Q: The target is a response regulatory domain-containing protein from Alphaproteobacteria.

Target sequence: MSHILIIEDDPFVAITIEDILREQGASSVSIAASQTEAVDAALVQRPDLITSDVRLADGSGPLAVRAIHEKLGPIPVIFITGTPAECSPRAPEDIILAKPLDHKAMAIAFRQATGQGCE

Starting minibinder: GKVERELEKLIKKIEKEIRELKKKVKKGIKDYEGLSKKERERHERNVRILMRLQPLLIKARVQLSRERQFGPLPQGQANVAAMQKELAELKAQQ

A: All structures and binding effects here are computed estimates that experiments would have to confirm.

Q: Does changing Ile29 to Tyr, in the binder's first helix, lose or gain affinity relative to the starting design?

A: It gains a great deal of predicted affinity. Both side chains rest against the target's Phe12, but tyrosine offers an aromatic ring, which probably makes a better partner for phenylalanine. This variant becomes the working design.

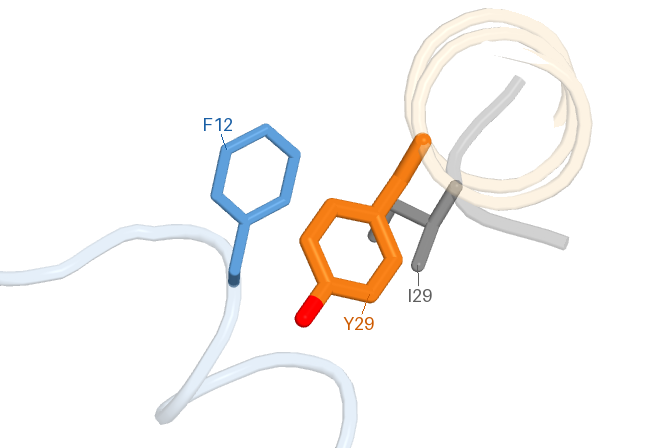
Ile29 to Tyr beside Phe12, with the old side chain gray, the new one orange and the target's residue blue. Here and below, any dashes link polar atoms that lie close in one sampled model; the text goes by what most predictions agree on, which may be fewer bonds.

Q: Is binding impaired by Leu50 to Tyr, in the binder's second helix?

A: No, predicted binding is enhanced. Leucine only grazes the target's Ile15, whereas the longer tyrosine settles against it. Elsewhere, binder Tyr29 gains a hydrogen bond to the target's Phe12 backbone, and binder Lys22 forms a salt bridge with target Asp19, though it also nears the like-charged target Arg22. Tyr50 is kept.

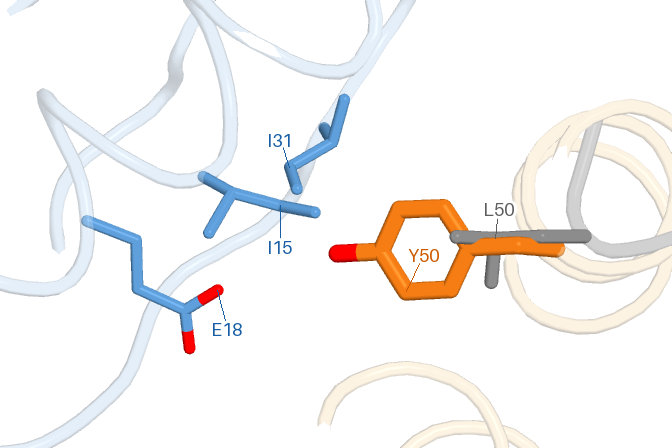
Leu50 to Tyr, with the target's Ile15, Glu18 and Ile31.

Q: Suppose I claim that changing Tyr29 to Leu and Met51 to Tyr leaves binding about equal to the working design's. True or false?

A: False; the variant is predicted to bind far worse. Leu29 still touches target Phe12 but cannot make tyrosine's hydrogen bond. On the second helix, Tyr51 keeps methionine's contacts with target Asp9 and Pro11, adds Asp10 and Ala33, and hydrogen-bonds to the Glu8 backbone. Binder Ile58 loses contact with target Glu37. Either change could be responsible, and neither is kept.

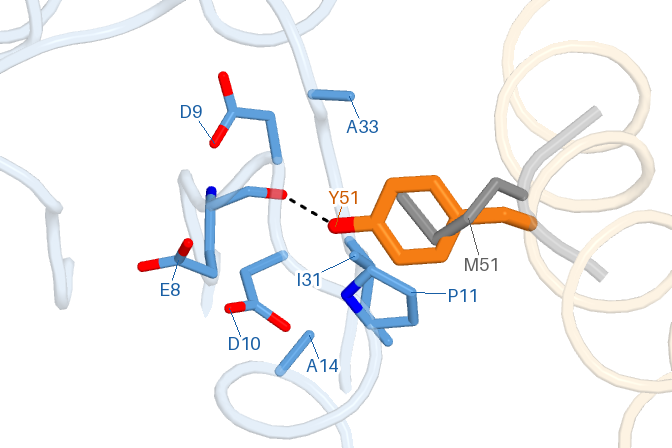
Met51 to Tyr, with target residues including Glu8, Asp9, Asp10, Pro11 and Ala33.

Q: Explain whether Gln84 to Lys gains or loses affinity compared with the working design.

A: Neither; computed affinity is about the same. This position lies in the binder's third helix, and neither residue makes lasting contact with the target. Gln84 stays.

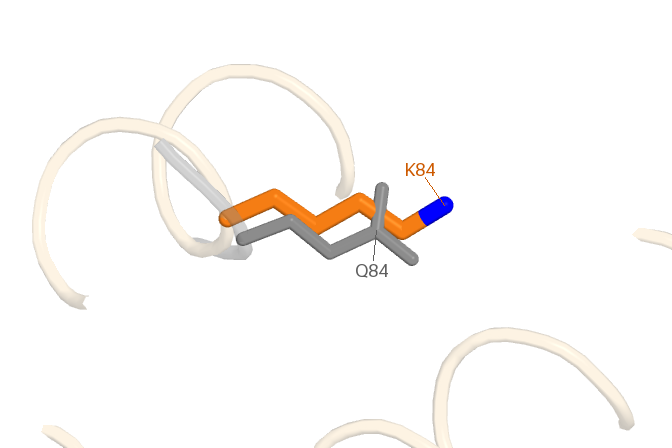
Gln84 to Lys, with no target residue near enough to be drawn.

Q: Could you tell me whether Gln54 to Val together with Val62 to Arg, both in the second helix, loses or gains affinity?

A: The pair loses heavily in the predictions. Position 54 remains against target Ile31, while Arg62 keeps target Val44 and trades Asp40 for Leu43. Binder Tyr50 and Arg61 pick up target Pro11 and Val44 respectively, but Tyr29 loses its hydrogen bond. The long arginine may shift the binder, or valine may suit the helix poorly. Both changes are dropped.

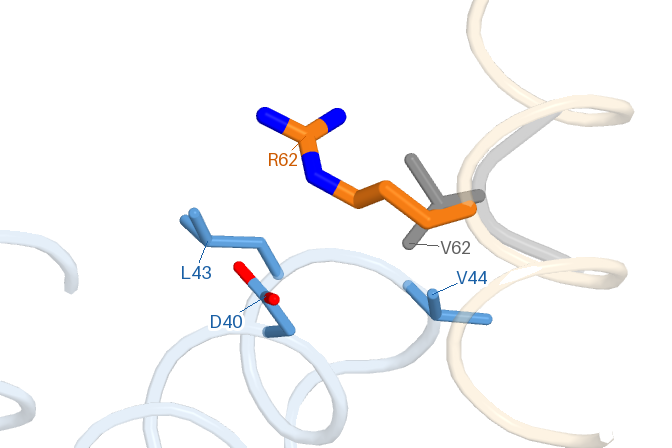
Val62 to Arg, with the target's Asp40, Leu43 and Val44.

Q: Does Lys22 to Asn, in the first helix, impair binding?

A: No, modelled binding is preserved. Lysine lies against target Ile15 and forms salt bridges with Glu18 and Asp19, while asparagine merely brushes Ile15 and Glu18. Perhaps those bridges are worth little, or relief from repulsion by target Arg22 offsets their loss. The working design keeps Lys22.

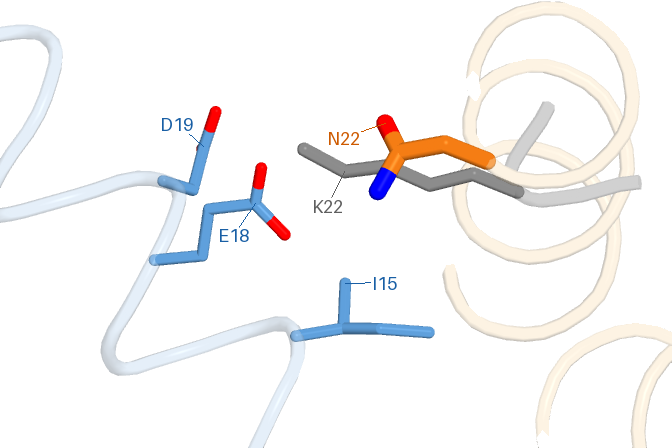
Lys22 to Asn, with the target's Ile15, Glu18 and Asp19.

Q: True or false: a variant with Tyr29 to Glu and Ile58 to Met binds about as well as the working design?

A: False; it is expected to bind far worse. Glu29 puts a charge against the target's hydrophobic Phe12 and loses the backbone hydrogen bond. On the second helix, Met58 keeps target Ala41 but exchanges Glu37 and Asp40 for Val44, and binder Pro55 also leaves Glu37. Both changes plausibly cost something, and neither carries forward.

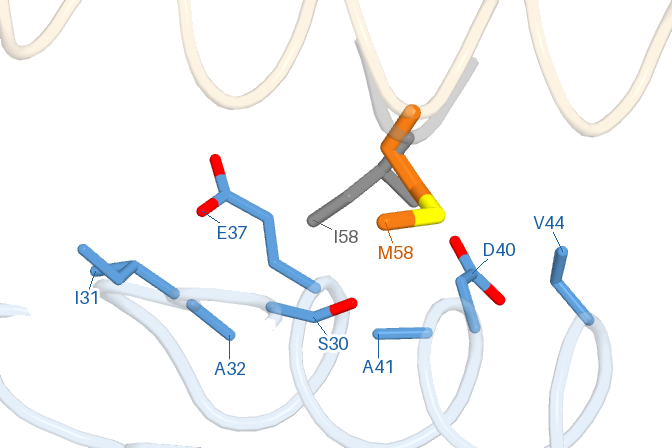
Ile58 to Met, with target residues including Glu37, Asp40, Ala41 and Val44.

Q: Explain whether affinity rises or falls with Gln54 to Leu and Pro55 to Lys.

A: Predicted affinity rises. Position 54 still meets target Ile31 and position 55 still meets target Glu37, while binder Ile58 loses contact with target Asp40. Chemistry offers likely reasons: leucine matches the hydrophobic Ile31, and lysine replaces a helix-disrupting proline while bringing positive charge near an acid. This round cannot divide the credit, and both changes join the working design.

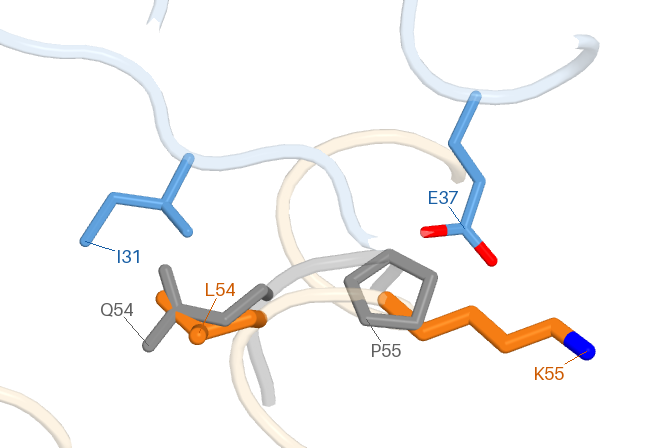
Gln54 to Leu and Pro55 to Lys, with the target's Ile31 and Glu37.

Q: Relative to that design, does Leu54 to Pro lose or gain affinity?

A: It loses predicted affinity. Proline still touches target Ile31, and binder Ile58 regains target Asp40, so the contacts do not explain the drop. Proline lacks the backbone hydrogen that helices rely on, and probably strains this one. Leu54 stays.

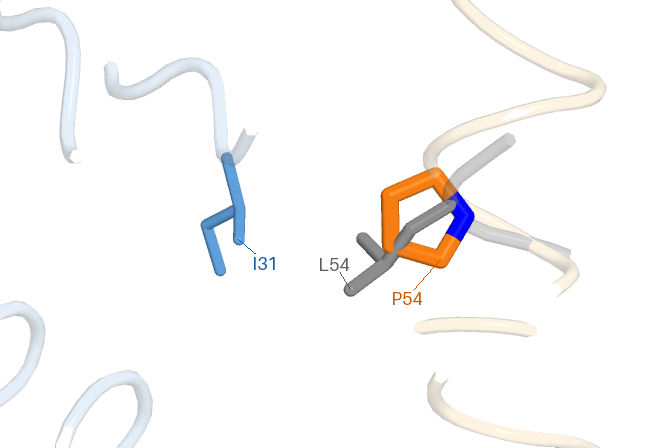
Leu54 to Pro, beside the target's Ile31.

Q: Is binding impaired by Ile58 to Trp?

A: Yes, severely, according to the prediction. Isoleucine fits against target Ala32, Glu37 and Ala41. Tryptophan keeps only Ala41 of these, reaching instead to Ser30 and Val44 and hydrogen-bonding to the Ile31 backbone. Binder Lys55 also gains a salt bridge with target Glu37. The ring is probably too bulky for the spot isoleucine fills, so the new bonds do not compensate. Ile58 stays.

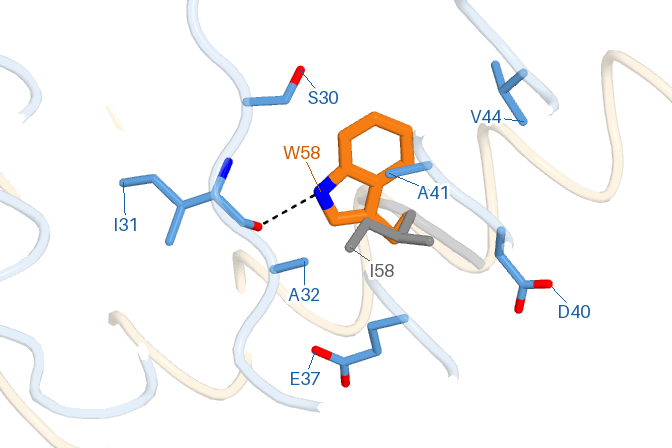
Ile58 to Trp, with target residues including Ser30, Ile31, Ala32, Glu37, Ala41 and Val44.

Q: My claim for this round is that Lys22 to Arg with Lys26 to His leaves binding about equal. True or false?

A: False; computed binding is far worse. Arg22 retains lysine's contacts and adds a hydrogen bond to the target's Ile15 backbone, and binder Lys55 gains a salt bridge with target Glu37. His26, a turn along the first helix, still touches Ile15 but loses the salt bridge to target Asp19. That loss is a reasonable suspect, though His26 is not tested alone. Both lysines stay.

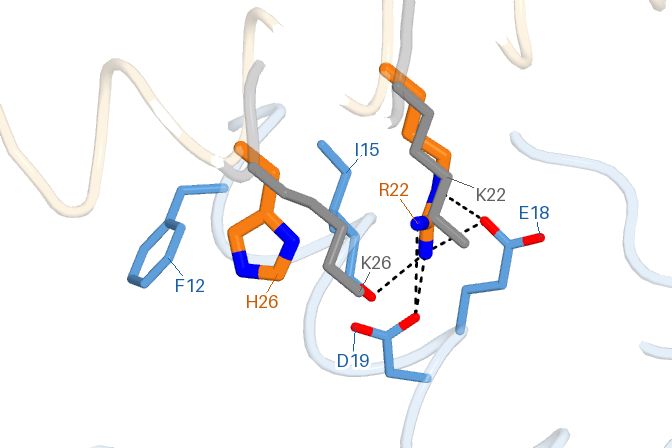
Lys22 to Arg and Lys26 to His, with the target's Phe12, Ile15, Glu18 and Asp19.

Q: Explain whether Tyr29 to Ile combined with Val62 to Glu gains or loses affinity.

A: It loses a great deal of predicted affinity. The variant cannot be placed reliably on the target, so its contacts are unknown. It gives up the tyrosine that engages target Phe12, and puts an acid where valine meets target Asp40 and Val44, which could cause repulsion. Neither change is kept.

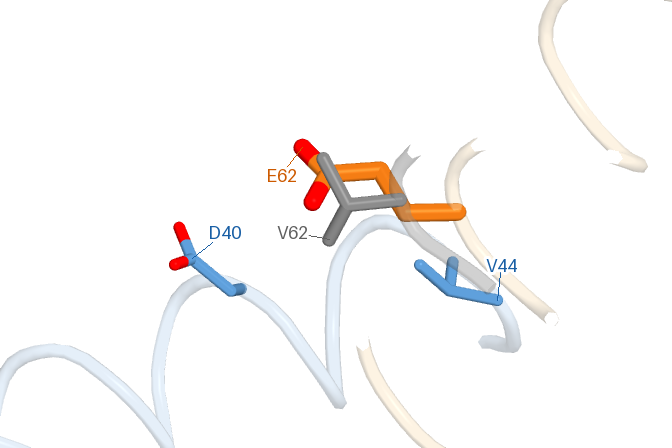
Val62 to Glu, with the target's Asp40 and Val44.

Q: Can you tell me whether changing Tyr50 back to Leu loses or gains affinity?

A: It loses modelled affinity. Leucine hardly reaches target Ile15, binder Lys22 loses its bridge to target Asp19, and binder Tyr29 loses its hydrogen bond. This mirrors the second round, suggesting that Tyr50 also helps seat the first helix. Tyr50 stays.

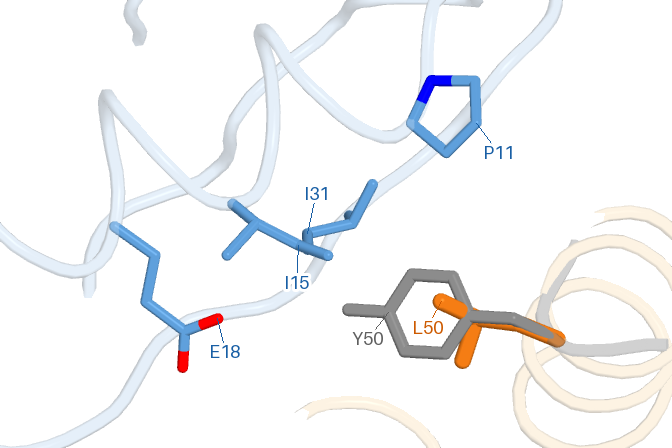
Tyr50 to Leu, with the target's Pro11, Ile15, Glu18 and Ile31.

Q: Does Val25 to Ile, in the first helix, impair binding?

A: No, it is predicted to be preserved. Both residues lean on target Ile15, and binder Tyr50 adds a contact with target Pro11. The extra carbon seems to fit without clear benefit, and Val25 stays.

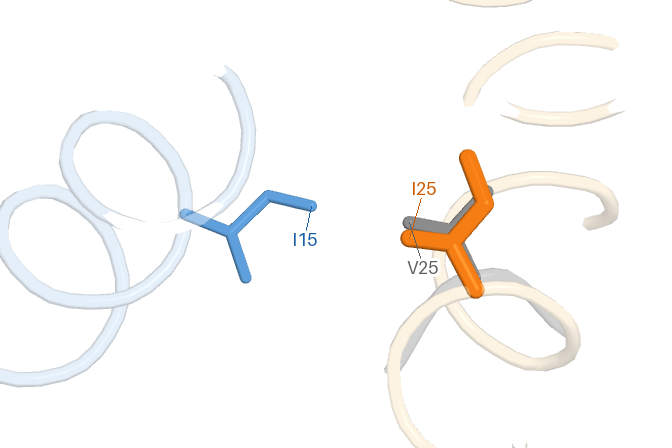
Val25 to Ile, beside the target's Ile15.

Q: True or false: the Ile58 to Lys variant and the working design bind about equally?

A: False; the variant is predicted to bind far worse, and no dependable bound arrangement emerges. Although target Glu37 is nearby, isoleucine also covers target Ala32 and Ala41, where burying a charge would probably be costly. Ile58 stays.

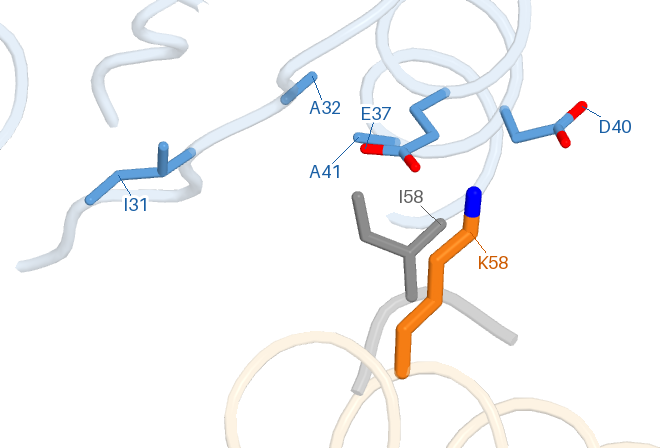
Ile58 to Lys, with the target's Ile31, Ala32, Glu37, Asp40 and Ala41.

Q: Explain whether Val25 to Phe gains or loses affinity.

A: Computed affinity falls sharply. Phenylalanine still contacts target Ile15, but binder Tyr29 loses its hydrogen bond to target Phe12. Since isoleucine is tolerated here, the larger ring may exceed the available room and displace the helix. Val25 stays.

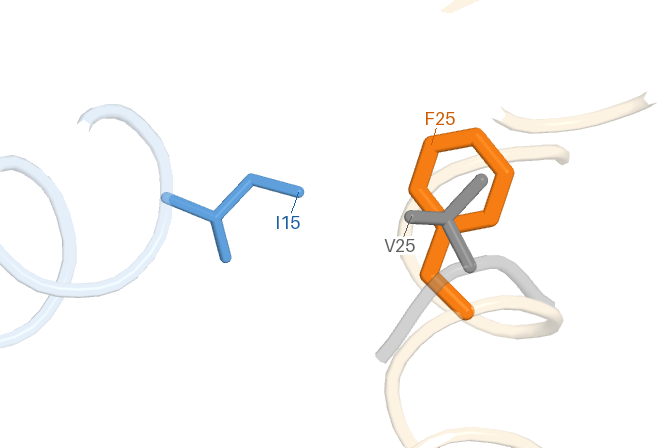
Val25 to Phe, beside the target's Ile15.

Q: Which design comes out best overall?

A: The one carrying Ile29 to Tyr, Leu50 to Tyr, Gln54 to Leu and Pro55 to Lys. It is predicted to bind far better than the start, with a confidently modelled interface.

Its sequence: GKVERELEKLIKKIEKEIRELKKKVKKGYKDYEGLSKKERERHERNVRIYMRLLKLLIKARVQLSRERQFGPLPQGQANVAAMQKELAELKAQQ

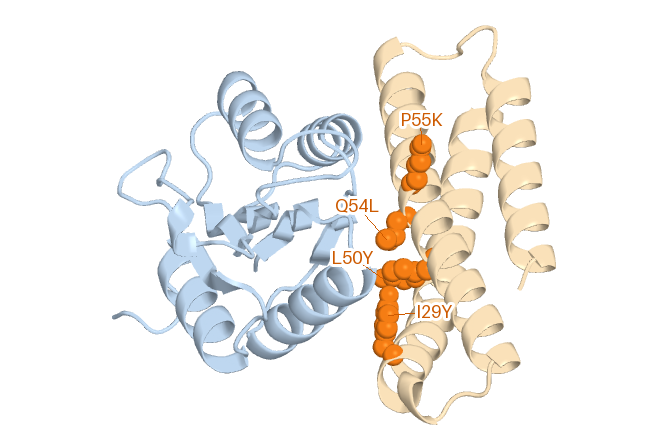
The final complex, with the target pale blue, the binder pale orange and side chains that differ from the start as orange spheres.

Q: What does this target want from a binder?

A: The predictions favor tyrosine at binder position 29, to meet the target's Phe12 and its backbone, and at 50, to reach target Ile15. Beside Ile15, they favor valine or isoleucine at binder position 25. Binder Lys26 pairs with target Asp19 and seems worth keeping, whereas Lys22 can give way to asparagine.

Along the binder's second helix, Val47 and Met51 cover target Pro11, and the favored pair Leu54 and Lys55 faces target Ile31 and Glu37. Compact hydrophobic residues fare best at 58 and 62, against target Ala41 and Val44, although 62 is only varied alongside other changes. The predictions argue against large rings at 25 or 58, lysine at 58, proline at 54, and giving up either tyrosine.